The target was the Co-chaperone DjlA N-terminal domain-containing protein from Bacteroidota.

Target sequence: MASRDYLIRQFEEMGYFLSGLLRRILKMKEENQQEQMTMAVREALIQEINLDIDQIIMLENQDFLSIVKEKFTSENQLEKLADILMVLGRDPEQSLTATKANYILKALFLFSYLQENSSVFSYERREKILELQEIIRIREL

Starting minibinder sequence: DLAGEYRRFVRQQIKVAGLLFEIFRRQGMSREDAGRRALSELIESLKITAKEFGRAARRERAARRRRQ

In silico complex, binder last:
């Protein structure tokens, strides 16, 4: 019983953390700080929740999903992670690398997972899926 | 198991390299240059993974011994 207040606070704190991180990296993107953006995400996720994002995005989708679902227990949290990965992968001034491709593919995977498993259809998420598909011009991986 | 995860990881990175090759070709890169660039990206991914999986295997063995 006493731990329920702690768990509720953890969920709220995770939401604030992810939203703040997303806002911070969007500002860095506006200021053309792409390298700092990637480093900031990596450091924040390692420091706050012990998650090495650059390692796990290279895993197969189901292995990746298993790990992130241990850290992010709600659909909203998973969607915020997908948003962060999308921002990291969208870099119009850099040529595509394996790391950028992995960010894009995992963002696409998470949005697709949410679209299939959510009871509510999201037009915003659908547009993000289409945008990511266009970046890599794939039908399916 | 750890070996299974490693094999799935390698397969995934080969898929990523194939995707990069296709994208580079559509961007006008020659077949030779696109292949060389995609292979370079694959090699770097595999080096990182081999190191991480090797470290994980050593940590797992050490932790198991402490519990015994």
């Amino acid at each position: 019983m006493a731990s329920r207040d702690y768990l509720i606070r953890q969920f709220e704190e995770m939401g604030y953390f992810l939203s703040g991180l997303l806002r911070r990296i969007l500002k860095m993107k506006e200021e053309n700080q792409q390298e700092q953006m990637t480093m900031a995400v990596r450091e924040a996720l390692i420091q706050e929740i012990n998650l090495d994002i650059d390692q796990i995005i290279m895993l197969e989708n189901q292995d990746f999903l298993s790990i992130v679902k241990e850290k992010f227990t709600s659909e909203n949290q998973l969607e915020k992670l997908a948003d962060i990965l999308m921002v990291l992968g969208r870099d119009p001034e850099q040529s595509l690398t394996a790391t950028k491709a992995n960010y894009i593919l995992k963002a696409l995977f998470l949005f697709s997972y949410l679209q299939e498993n959510s009871s509510v259809f999201s037009y915003e998420r659908r547009e993000k899926i289409l945008e990511l598909q266009e970046i890599i011009r794939i039908r399916e991986l | 198991d750890l070996a299974g995860e490693y094999r799935r990881f390698v397969r995934q990175q080969i898929k990523v390299a194939g995707l990069l090759f296709e994208i580079f070709r559509r961007q006008g890169m020659s077949r030779e240059d696109a292949g060389r660039r995609a292979l370079s990206e694959l090699i770097e991914s595999l080096k990182i993974t081999a190191k991480e999986f090797g470290r994980a295997a050593r940590r797992e063995r050490a932790a198991r011994r402490r519990r015994q």

All structures and outcomes described here were computed, and none rests on a measured affinity.

## Round 1: Leu19→Met

The binder's Leu19, in helix 1, rested against the target's Leu105 and Ile136. Swapping it for methionine was predicted to be very harmful. The variant could not be placed reliably on the target, perhaps because a flexible, unbranched chain fitted this hydrophobic patch less well.

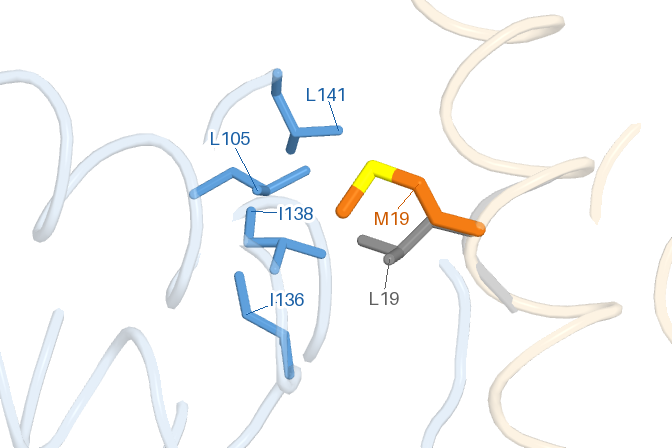
Leu19→Met overlaid on the parent's pose, with the old side chain gray, the new one orange, and target Leu105, Ile136, Ile138 and Leu141 blue. Here and below, any dashes link polar atoms that lie close in one sampled model; the text follows the consensus of the predictions, so the two can differ.

## Round 2: Val16→Gln

Glutamine replaced the binder's Val16, a helix 1 residue touching target Ala98. The modelled interface deteriorated sharply, and no dependable binding geometry emerged. A longer, polar side chain may have been hard to accommodate there.

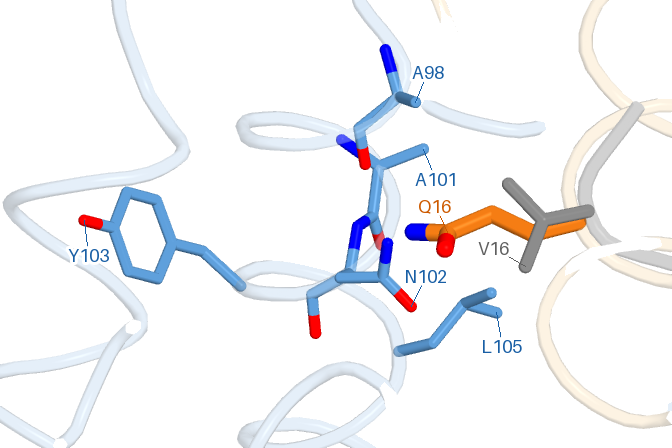
Val16→Gln on the parent's pose, near target Ala98, Ala101 and Asn102.

## Round 3: Val16→Ile

The same valine, against target Ala98, was next exchanged for isoleucine. This too was predicted to be very harmful, leaving the binder's placement uncertain. Since isoleucine is hydrophobic and only one carbon larger, space was probably limiting.

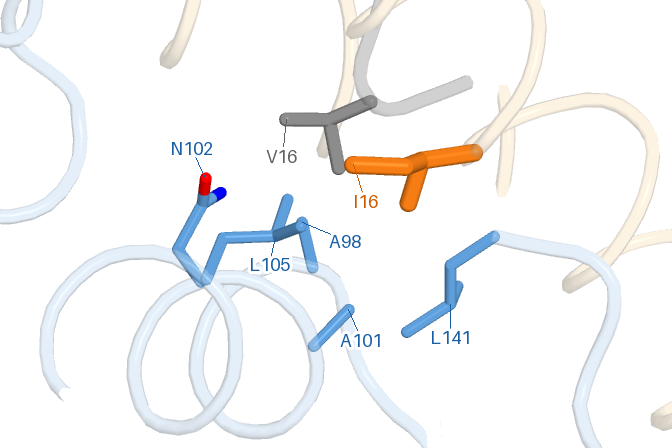
Val16→Ile near target Ala98, Ala101 and Leu105.

## Round 4: Val16→Asp

Aspartate was then tried in place of binder Val16, opposite target Ala98. The modelled interface deteriorated greatly, with no convincing complex. Aspartate is close to valine in size, so the cost of burying a charge seemed the likelier cause.

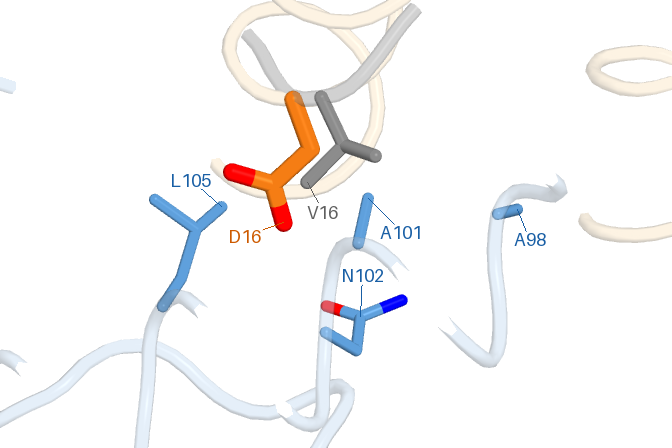
Val16→Asp on the parent's pose, near target Ala98, Ala101 and Asn102.

## Round 5: Glu41→Asn

In binder helix 2, Glu41 lay against target Thr97 and Ala98 and hydrogen-bonded to the Ala98 backbone. A swap to asparagine was predicted to be highly harmful. No reliable arrangement was found, possibly because the shorter, neutral side chain could not reproduce that bond.

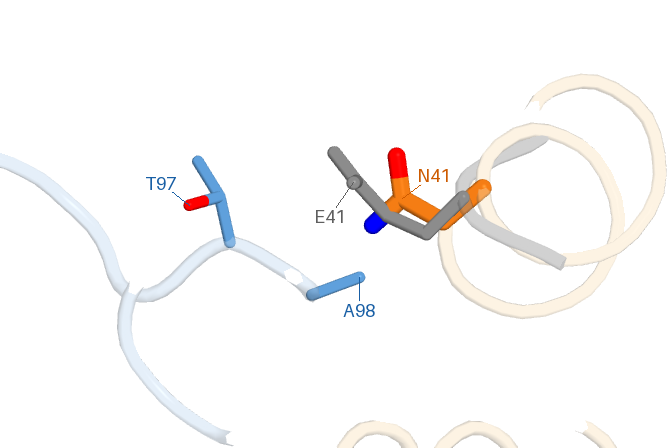
Glu41→Asn on the parent's pose, beside target Thr97 and Ala98.

## Round 6: Gln13→Met

Gln13, in binder helix 1, touched target Met58 and formed hydrogen bonds with its backbone and with target Asn102. With methionine there, the modelled interface deteriorated severely. The binder had no well-defined position, suggesting a need for the amide's hydrogen bonds.

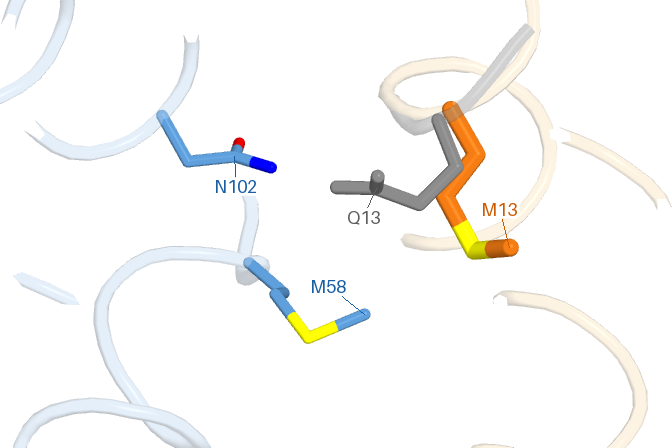
Gln13→Met on the parent's pose, beside target Met58 and Asn102.

## Round 7: Phe24→Pro

Proline replaced the binder's Phe24, which only grazed target Leu96. The swap was predicted to be very harmful and gave no trustworthy complex. Proline lacks a backbone hydrogen-bond donor and may have distorted helix 1.

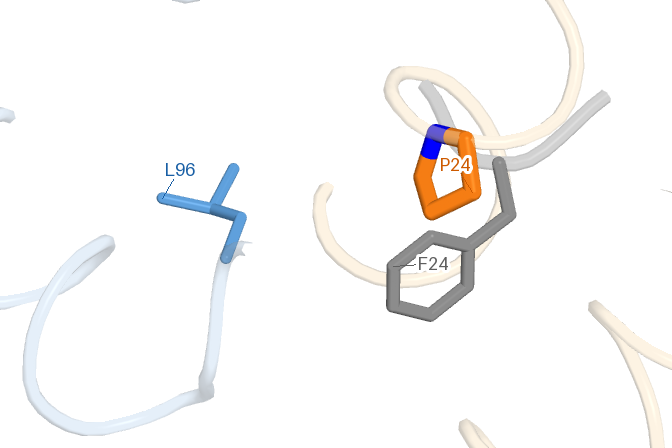
Phe24→Pro on the parent's pose, near target Leu96.

## Round 8: Glu41→Leu

Binder Glu41, the partner of target Thr97 and Ala98, was changed to leucine. Again the modelled interface deteriorated sharply, and docking was uncertain. Together with the asparagine result, this suggested that the site required both reach and a hydrogen-bond acceptor.

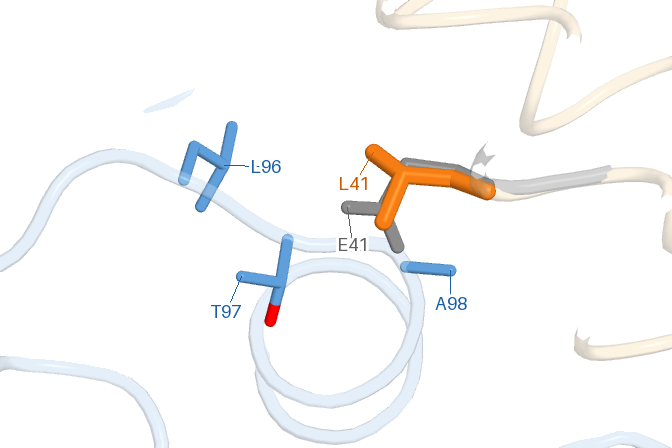
Glu41→Leu on the parent's pose, beside target Leu96, Thr97 and Ala98.

## Round 9: Leu19→Phe

Phenylalanine took the place of binder Leu19, against target Leu105 and Ile136. It was predicted to be harmful, though less so than methionine. The binding geometry remained doubtful, and the ring may have suited the patch less well than a compact, branched chain.

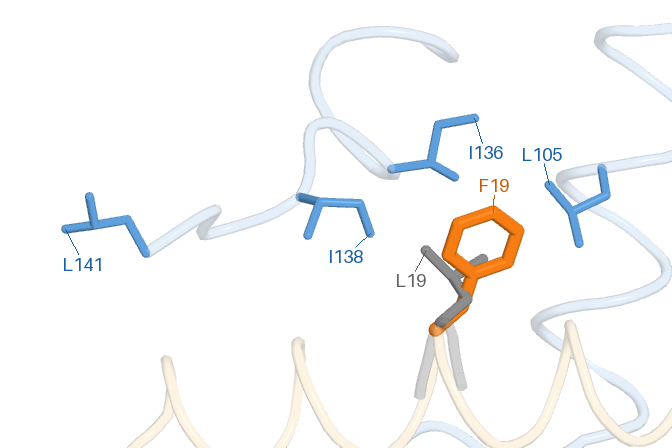
Leu19→Phe near target Leu105, Ile136, Ile138 and Leu141.

## Round 10: Glu5→Leu

Glu5, early in binder helix 1, sat near the similarly charged target Asp63. When it became leucine, the modelled interface improved greatly, and this variant became the parent sequence. Leu5 nestled against target Leu59 and Asp63, while binder Arg11 gained a salt bridge to target Glu60. The swap probably both relieved repulsion and added hydrophobic contact.

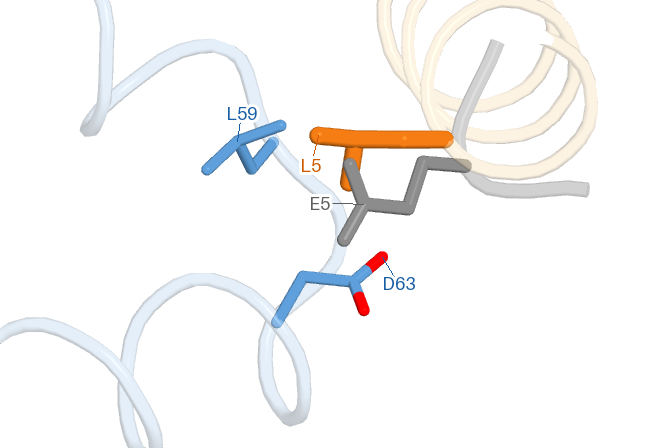
Glu5→Leu beside target Leu59 and Asp63.

## Round 11: Gln13→Ser

Serine replaced binder Gln13, the hydrogen-bonding partner of target Met58 and Asn102. Relative to the new parent sequence, this was predicted to be very harmful. No credible complex resulted; serine, although polar, was probably too short to bridge both residues.

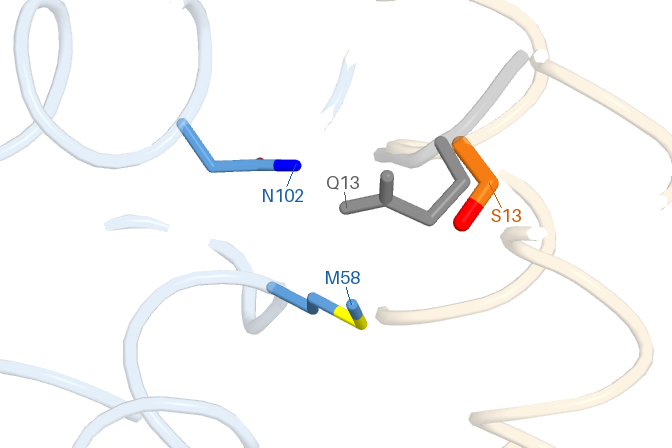
Gln13→Ser on the parent's pose, beside target Met58 and Asn102.

## Round 12: Phe9→Ala

The binder's Phe9, in helix 1, leaned on target Met58. Trimming it to alanine was predicted to be helpful, and the swap joined Leu5 in the parent sequence. Ala9 touched target Leu59. Binder Arg8 gained a salt bridge to target Glu60, and binder Leu19 and Ser45 reached target Leu141 and Met58, respectively, although binder Glu41 lost its packing against target Ala98. Removing the ring may have let the helices settle more favorably.

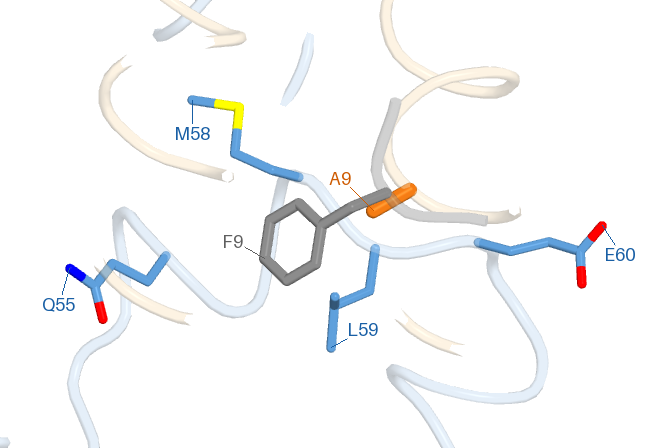
Phe9→Ala near target Gln55, Met58, Leu59 and Glu60.

## Round 13: Leu19→Ile

Binder Leu19, now touching target Leu105, Ile136, Ile138 and Leu141, was changed to isoleucine. The swap was predicted to be harmless but was not kept. Ile19 contacted only target Leu105. A branched aliphatic chain apparently sufficed, although this parent may also have been more tolerant than the starting design.

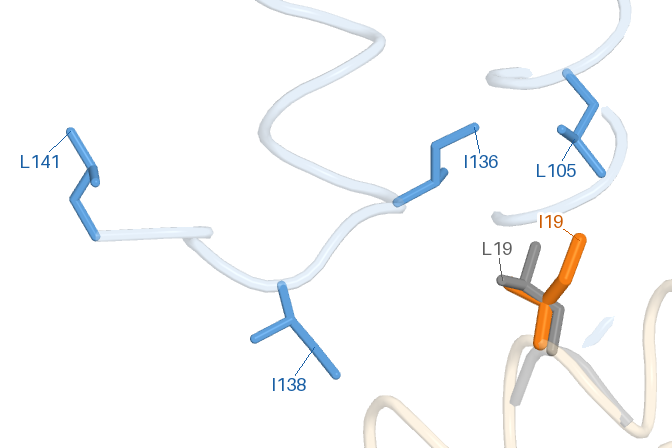
Leu19→Ile near target Leu105, Ile136, Ile138 and Leu141.

## Round 14: Glu52→Ala

Glu52, in binder helix 2, lay against target Gln55. With alanine in its place, the modelled interface improved, and the swap was carried forward. Ala52 kept that contact, and binder Phe53 now met target Gln55 and Leu59. The binder-to-target pairs Arg8–Glu60, Leu19–Leu141 and Leu20–Ala101 were lost. A small, neutral residue may have sat more easily near the target's acidic Asp52 and Asp54.

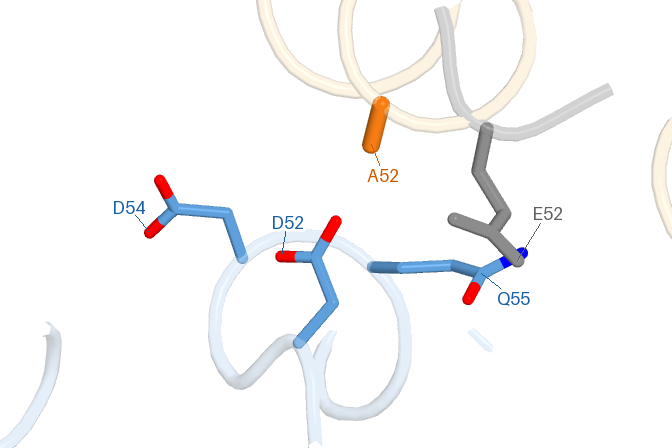
Glu52→Ala near target Asp52, Asp54 and Gln55.

## Round 15: Phe24→Met

Methionine was substituted for binder Phe24, which brushed target Leu96. The modelled interface neither improved nor deteriorated appreciably, so the parent sequence stood. Met24 made no lasting target contact, and binder Arg37 lost a hydrogen bond to the target's Leu96 backbone. The ring seemed dispensable, consistent with proline having disturbed the helix.

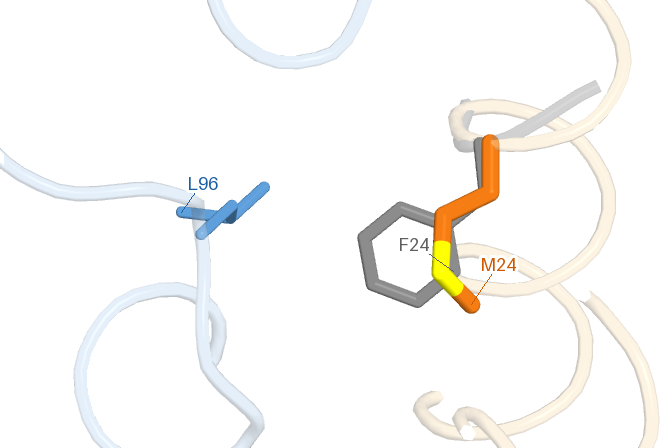
Phe24→Met near target Leu96.

## Round 16: Ile23→Val

Ile23, in binder helix 1, contacted target Ile136. Shortening it to valine was predicted to be harmless, and the parent sequence was retained. Val23 touched target Leu96 and Ile136, so either branched hydrophobic residue appeared adequate.

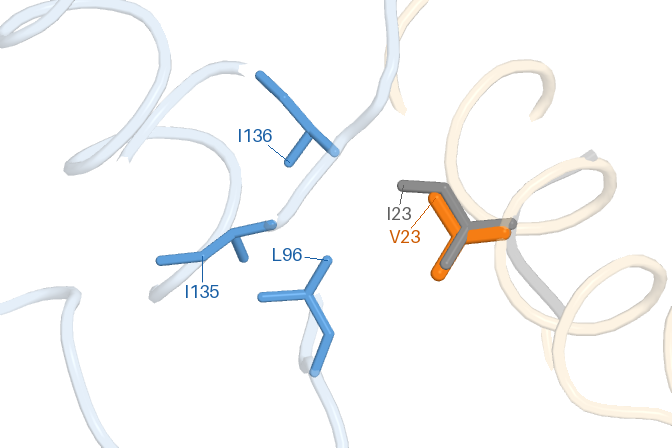
Ile23→Val near target Leu96, Ile135 and Ile136.

## Round 17: Arg11→Glu

Glutamate replaced Arg11, which formed a salt bridge from binder helix 1 to target Glu60. The reversal was predicted to be harmless, though it was not adopted. Glu11 had no persistent target partner, suggesting that the bridge had contributed little.

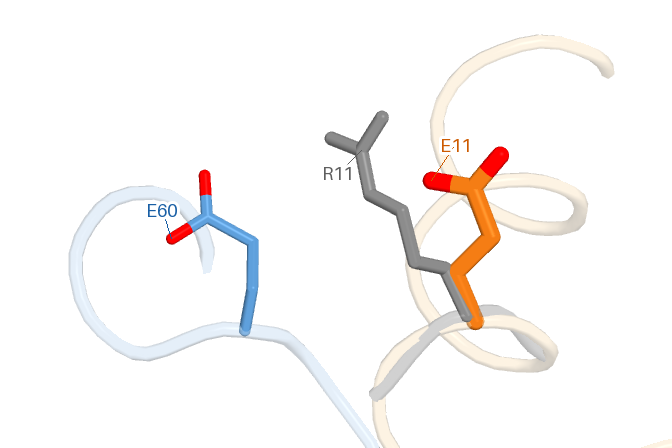
Arg11→Glu near target Glu60.

## Round 18: Arg31→Glu

Arg31, in binder helix 2, had no regular contact with the target. Swapping it for glutamate left the modelled interface essentially unchanged, and the parent sequence stayed. Glu31 likewise found no partner, probably lying too far away to matter.

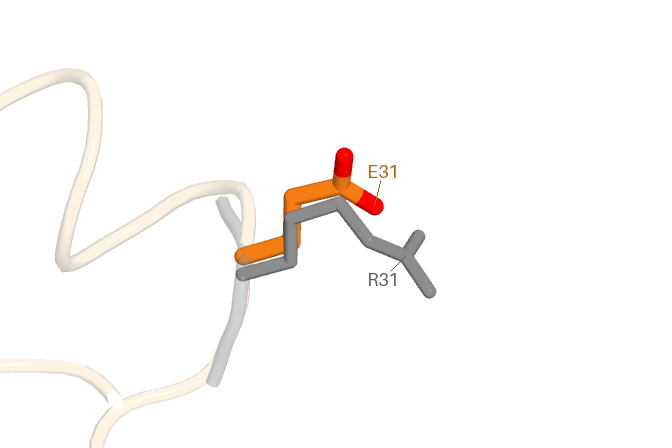
Arg31→Glu, with no target residue near enough to be drawn.

## What the predictions favored

The best design combined Glu5→Leu, Phe9→Ala and Glu52→Ala. Its interface was modelled with confidence and was greatly improved over that of the starting design.

Final sequence: DLAGLYRRAVRQQIKVAGLLFEIFRRQGMSREDAGRRALSELIESLKITAKAFGRAARRERAARRRRQ

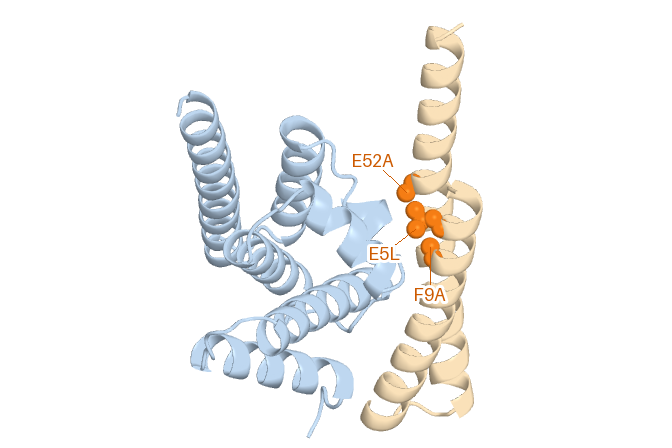
The final complex, with the target pale blue, the binder pale orange and side chains differing from the start as orange spheres.

Along the target's stretch from Gln55 to Asp63, the predictions favored a hydrophobic leucine at binder position 5 and small side chains at 9 and 52. Two long polar binder residues appeared to anchor the complex: Gln13, bonded to the target's Met58 backbone and Asn102, and Glu41, bonded to its Ala98 backbone. Branched aliphatic residues at binder positions 19 and 23 suited target Leu105 and Ile136. Valine was preferred to every alternative tried at binder position 16, although it was not among the final design's contacts.

Binder positions 11, 24 and 31 allowed some variation. The predictions argued against glutamate at 5 or 52, a bulky ring at 9, larger or charged residues at 16, methionine or phenylalanine at 19, proline at 24, and side chains unable to preserve the hydrogen bonds at 13 and 41.